# Optimizing a nanobody against a BrnT family toxin

The target is a BrnT family toxin from Paracoccaceae.

Target sequence: MTRLFTWDETKRLKTLEKHGLDFLDVISIFAADHLIIPARSDAEDRFAAIADWNGIMVAVFFTIRGDTTRIITARRARRHERNLYQTLYTRRDQENGIPH

Starting nanobody, numbered sequentially along the chain: EVQLLESGGGEVQPGGSLRLSCAASGFTFSEAIMSWYRQAPGKQREWVSVISLTGNTNYAESVKGRFTISRDNAKNTLYLQMSSLRAEDTAVYYCAKFDFGLGGAPGGLAFYWGQGTLVTVKP

Modelled complex:
Amino acid sequence: MTRLFTWDETKRLKTLEKHGLDFLDVISIFAADHLIIPARSDAEDRFAAIADWNGIMVAVFFTIRGDTTRIITARRARRHERNLYQTLYTRRDQENGIPH
Amino acid sequence: EVQLLESGGGEVQPGGSLRLSCAASGFTFSEAIMSWYRQAPGKQREWVSVISLTGNTNYAESVKGRFTISRDNAKNTLYLQMSSLRAEDTAVYYCAKFDFGLGGAPGGLAFYWGQGTLVTVKP
Repeated sequence: MTRLFTWDETKRLKTLEKHGLDFLDVISIFAADHLIIPARSDAEDRFAAIADWNGIMVAVFFTIRGDTTRIITARRARRHERNLYQTLYTRRDQENGIPH
Repeated sequence: EVQLLESGGGEVQPGGSLRLSCAASGFTFSEAIMSWYRQAPGKQREWVSVISLTGNTNYAESVKGRFTISRDNAKNTLYLQMSSLRAEDTAVYYCAKFDFGLGGAPGGLAFYWGQGTLVTVKP
């Protein structure tokens, strides 16, 4: 069985403590409505997934390594990120119901 | 080989209830993030609900408070309990298993779908 997600366990625990966001939960946004945007990185291509998770807009930072997604960190989305998400999903029309 | 088989659809009156099931095989069910989608006639498939690896759930706004997703890892089965059904809930409902990372593109999703089960809420 191929692992879909990996992360540093210490980082998972720190993120949970600091932001109340558990990687084990928030990766579920990839199987739901979400928006992918590029994120700044000096060393590798990084991306942020923006989504509503239980009434909280979150940003989940990740990179792709072969067949797996490495989760880097997660936090609450900032105003600009929330605005981009809402522009994509302001109408509950079926055109944007399936993520890429 | 991943197999997903939805069942439990049928015709109901407005305000009625149905329970959908999805029997899964060919993968370690407890390690998968599972989701429900639906597709109404003439419309694109839309997300309905997701259940996390730890059992936490989220729902599309249109179904919050009326639908409940759950899983039974011992039976390799995903469920969707639907209540207070409305005409706009009429759709083919699909169970989905996600393989994230296939295809190489950022945010690229590879997923497996069942054949779907039809729910018809009479007007």

All structures and binding changes described here are computed predictions, not measurements.

## Trial 1

The starting nanobody, our first parent sequence, receives N58K and F98I. In CDR2, N58 hydrogen-bonds to the backbone of target D52 and rests against target W53; in CDR3, F98 contacts target A31. When the pair is modeled, the complex is greatly destabilized, and the parent sequence stays. No reliable pose emerges, and the effects of the two mutations cannot be separated.

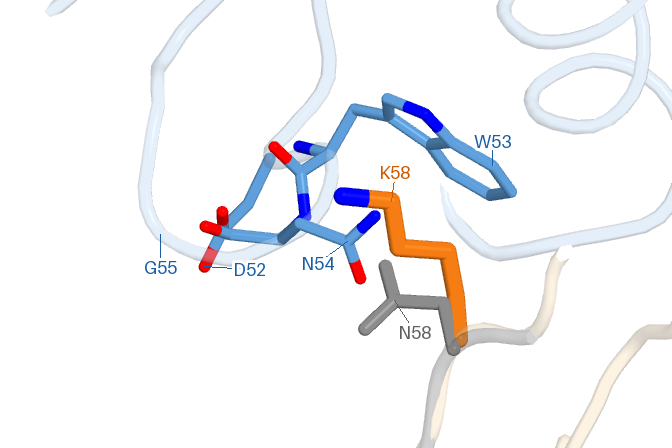
N58K overlaid on the parent pose near target D52, W53 and N54, with the old side chain gray, the new one orange and target residues blue. Here and below, any dashes link polar atoms that lie close in one sampled model; the text counts only contacts that most of the models share.

## Trial 2

L109T changes a CDR3 leucine that only grazes target F30 and H34. It appears to impair predicted binding severely and is dropped. The variant cannot be placed with confidence, but a small polar side chain probably suits the neighborhood of target F30 poorly.

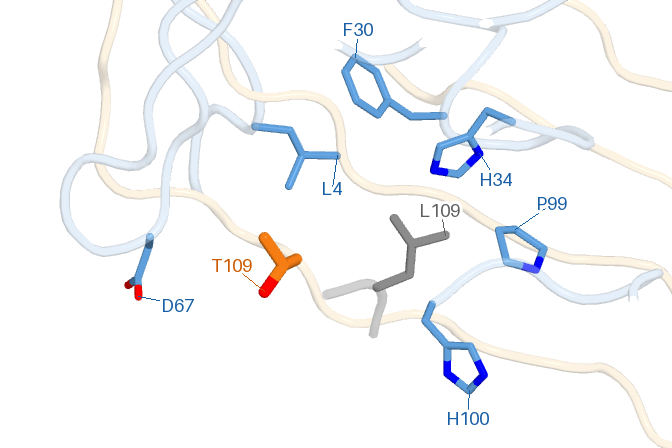
L109T overlaid on the parent pose near target L4, F30 and H34.

## Trial 3

This trial combines S52H, N56V and F98I. Binder S52 lightly touches target L24, D25 and S28, binder N56 hydrogen-bonds to target D25, and binder F98 meets target A31. With all three in place, predicted binding is far weaker than for the parent sequence, and none is kept. Valine cannot make the side-chain hydrogen bond, although any of the mutations could be responsible.

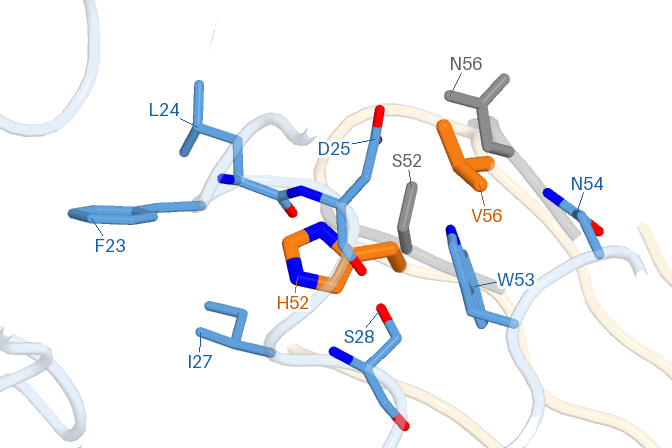
S52H and N56V overlaid on the parent pose near target L24, D25, S28 and W53.

## Trial 4

L53M replaces a CDR2 leucine that brushes target L24 and I27. The change seems to hurt in the model and is set aside. The original contacts are too slight to explain this, and the variant has no dependable pose.

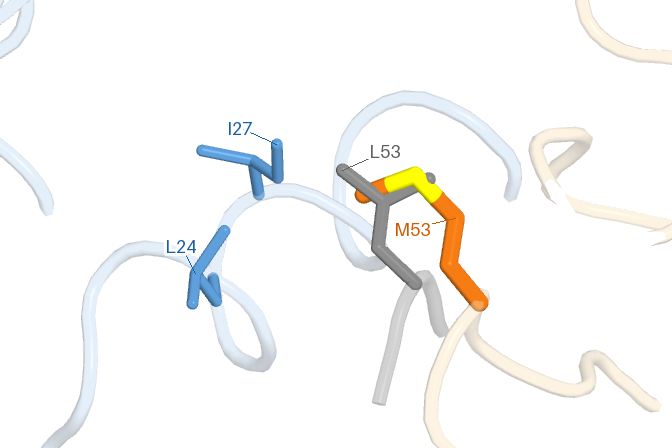
L53M beside target L24 and I27.

## Trial 5

N56G removes the binder side chain that hydrogen-bonds to target D25. This variant is predicted to bind much more weakly than the parent sequence, which is retained. Loss of the hydrogen bond is a likely cause, and glycine may also loosen CDR2.

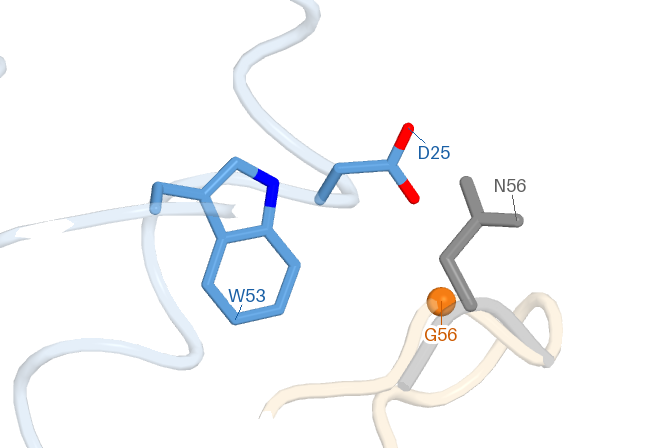
N56G overlaid on the parent pose near target D25 and W53.

## Trial 6

F27I, S52L and G108A alter one residue in each CDR. Binder F27 grazes target M1, binder S52 skims target L24, D25 and S28, and binder G108 makes no lasting contact. When these mutations are modeled, the complex is strongly destabilized, so all are discarded. With no trustworthy pose, the cause remains unresolved.

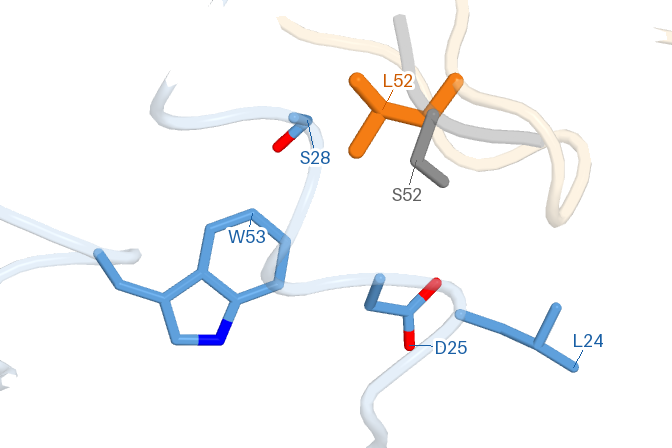
S52L among target L24, D25, S28 and W53.

## Trial 7

F98L puts a smaller hydrophobic residue in place of the CDR3 ring that contacts target A31. It appears to improve predicted binding and enters the parent sequence. L98 keeps that contact and adds target F5 and F30, suggesting that a branched side chain settles into this nonpolar patch better than a rigid ring.

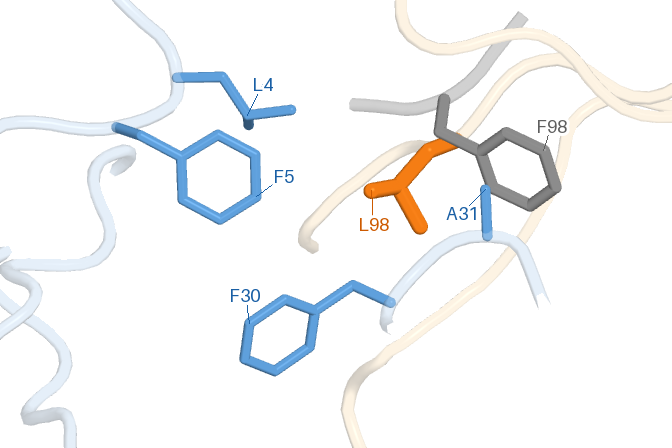
F98L beside target L4, F5, F30 and A31.

## Trial 8

N58R is paired with the reversion L98F. Binder N58 engages target W53 and the D52 backbone, while binder L98 lies against target F5, F30 and A31. With both in place, predicted binding is far weaker, and the parent sequence stands. No clear pose results. The reversion undoes a gain, and arginine may be too long to reproduce asparagine's hydrogen bond.

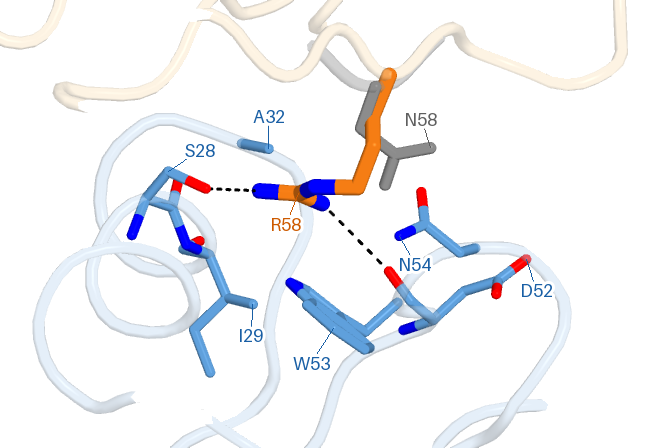
N58R near target A32, D52, W53 and N54.

## Trial 9

T54L replaces a CDR2 threonine that touches target L24 and hydrogen-bonds to target D25. The change seems to help in the model and is carried forward. L54 packs against both residues, which may repay the lost hydrogen bond. Elsewhere, binder F100 loses contact with target F5, and binder L109 with target H34.

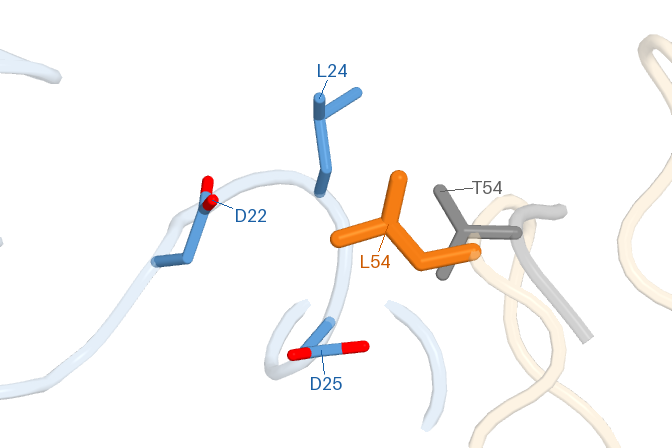
T54L beside target D22, L24 and D25.

## Trial 10

S52A removes the hydroxyl from a binder serine that now hydrogen-bonds to target D25 and packs against target D25 and W53. This variant is predicted to bind more weakly than the parent sequence and is not adopted. A52 retains only the contact with target W53. With leucine at binder position 54, losing another polar partner for target D25 may be costly.

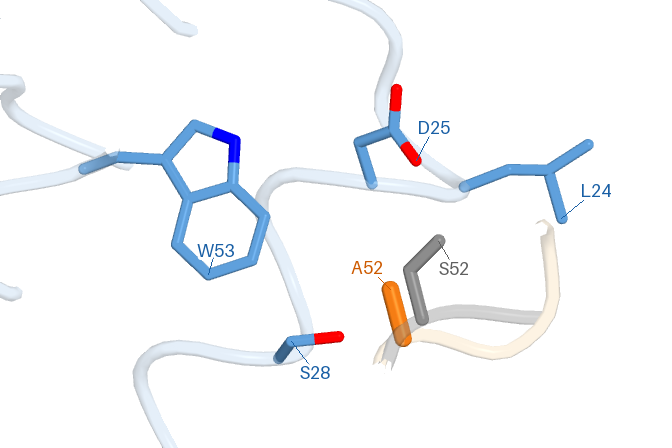
S52A among target L24, D25, S28 and W53.

## Trial 11

E31D and L109F are made together. In CDR1, E31 just reaches target M1; in CDR3, L109 now rests on target F30. When the pair is modeled, the complex is stabilized, and both join the parent sequence.

D31 still only grazes target M1, whereas F109 spans target F30, I36 and F62, and binder P106 gains target I64. Fuller hydrophobic packing is the likely reason, consistent with the result for L109T, although neither mutation is tested alone.

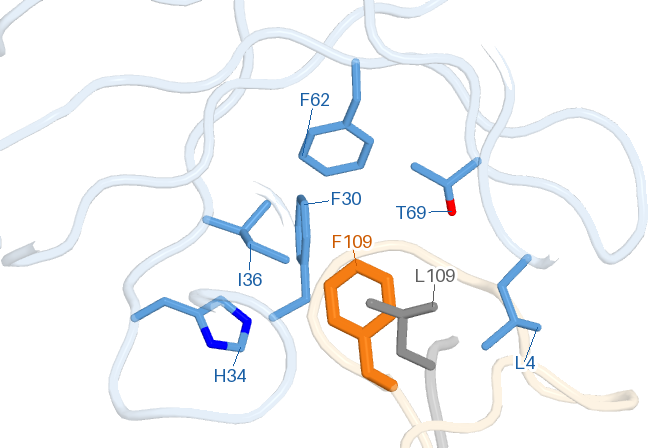
L109F among target F30, H34, I36 and F62.

## Trial 12

L54T restores threonine where the binder's leucine contacts target L24. It appears to impair predicted binding, so leucine stays. T54 keeps that contact and regains its hydrogen bond to target D25, binder V50 gains target A31, and binder T57 forms a backbone hydrogen bond to target N54. However, binder S52 loses packing against target D25, and binder P106 against target F47 and I64. These losses may outweigh the gains.

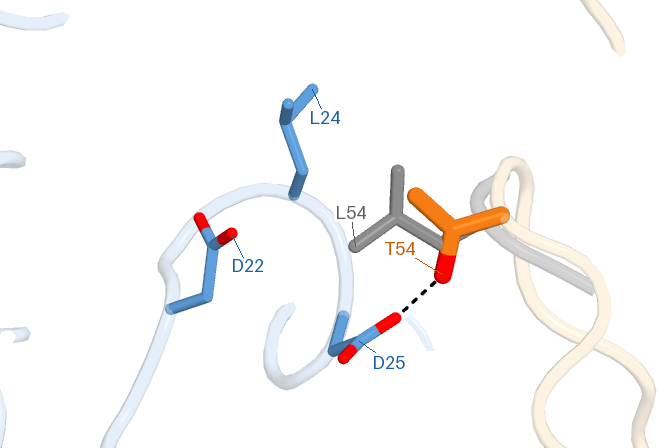
L54T beside target D22, L24 and D25.

## Trial 13

N58D introduces a negative charge where the binder meets target W53 and the backbone of target D52. With it in place, predicted binding is far weaker than for the parent sequence, and N58 is retained. There is no reliable pose to inspect. Aspartate has nearly the shape of asparagine but lacks its hydrogen-bond donor, so the neutral amide probably matters.

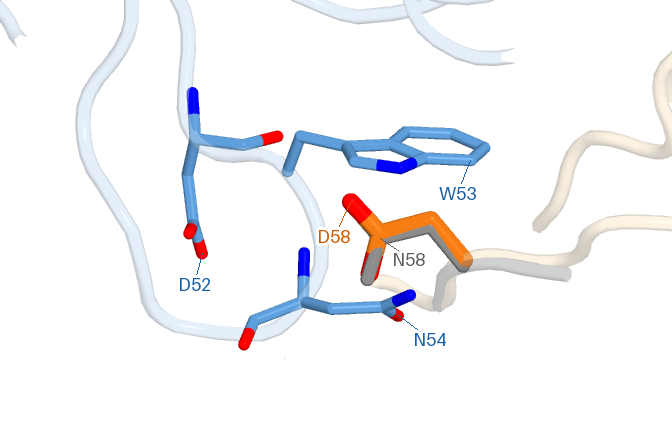
N58D overlaid on the parent pose near target D52, W53 and N54.

## Trial 14

This trial combines S52A, L54T and D99I. Binder S52 hydrogen-bonds to target D25 and contacts target W53, binder L54 meets target L24, and D99 in CDR3 brushes target L4. The combination seems to help in the model and becomes the parent sequence.

A52 rests on target W53, while T54 packs against target L24 and D25 and hydrogen-bonds to the latter. Binder T57 gains a backbone hydrogen bond to target N54, although binder S35, F100 and P106 lose packing against target A31, L4 and I64, respectively. S52A and L54T are each unfavorable alone, so context matters: perhaps one hydroxyl near target D25 serves better than two or none. I99 still scarcely touches target L4, and its contribution is unknown.

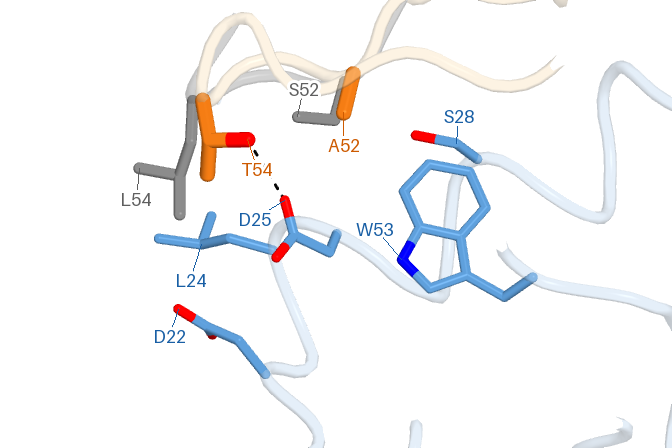
S52A and L54T near target L24, D25, S28 and W53.

## Trial 15

G104N adds a side chain to a CDR3 glycine that skims target I64. This variant is predicted to bind about as strongly as the parent sequence, which is kept. N104 makes the same marginal contact, suggesting that it adds little to the interface.

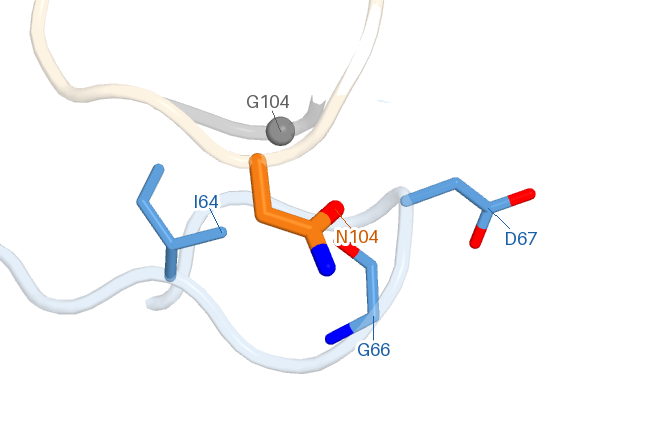
G104N beside target I64, G66 and D67.

## Trial 16

A52S returns a hydroxyl to the binder residue lying against target W53. When it is modeled, the complex is destabilized, so alanine stays. S52 keeps that contact and hydrogen-bonds to target D25, but the backbone bond from binder T57 to target N54 disappears. With binder T54 and N56 already serving target D25, another donor may offer too little in exchange.

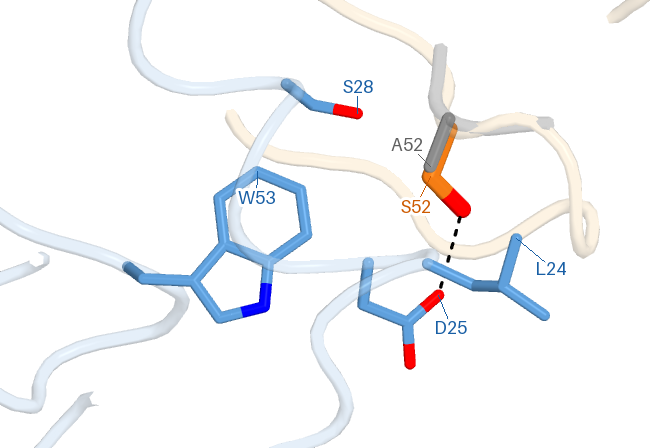
A52S among target L24, D25, S28 and W53.

## Trial 17

L98F and F100Y enlarge two CDR3 residues. L98 contacts target L4, F5, F30 and A31, and F100 contacts target D67. The pair appears to impair predicted binding and is not kept. F98 has the same partners as leucine, and Y100 adds target L4, T68 and T69, so the contacts do not explain the decline. Trial 7 suggests a poorer fit at position 98, but the tyrosine's effect is not isolated.

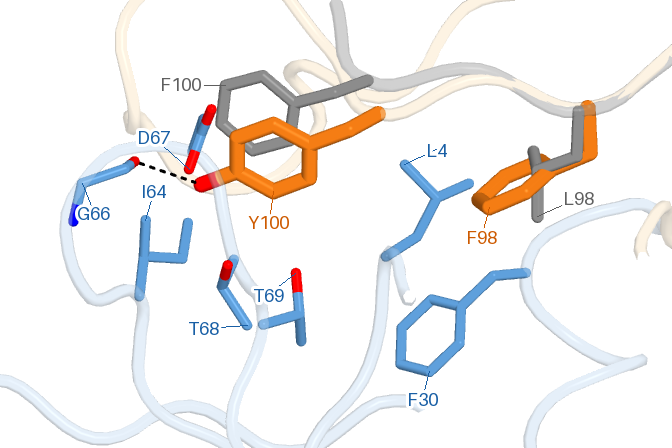
F100Y and L98F near target L4, F30, D67, T68 and T69.

## The final design

The best sequence is that of trial 14. It carries E31D, S52A, F98L, D99I and L109F, and its confidently predicted interface ranks far above that of the start.

Final sequence: EVQLLESGGGEVQPGGSLRLSCAASGFTFSDAIMSWYRQAPGKQREWVSVIALTGNTNYAESVKGRFTISRDNAKNTLYLQMSSLRAEDTAVYYCAKLIFGLGGAPGGFAFYWGQGTLVTVKP

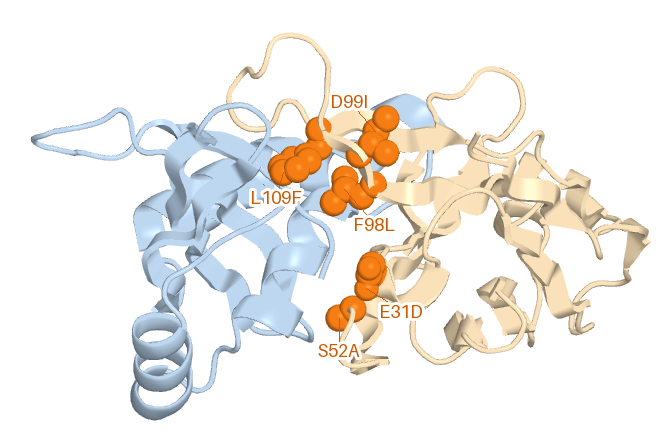
The final complex, with the target pale blue, the binder pale orange and side chains that differ from the start as orange spheres.

## What the target wants from a binder

The predictions favor well-fitted hydrophobic side chains in CDR3 against the patch around target F5, F30 and A31. Leucine is preferred to phenylalanine at binder position 98, whereas the best design has phenylalanine at 109, where threonine is strongly disfavored.

In CDR2, they favor specific polar contacts: binder N56 with target D25, and binder N58 with the backbone of target D52 and N54. Binder positions 52 and 54 are best chosen together. Serine with leucine does well, and alanine with threonine does better when accompanied by I99. Binder S35 and Y37 also hydrogen-bond to the backbone of target A31, and binder I33, W47 and V50 supply nearby packing, although none of these is varied.

The predictions argue against glycine at binder position 56, methionine at 53 and charge at 58, where aspartate is harmful alone and lysine and arginine appear only in unfavorable pairs. They also caution against adding hydrogen bonds for their own sake, since a new bond to target D25 can come with losses elsewhere.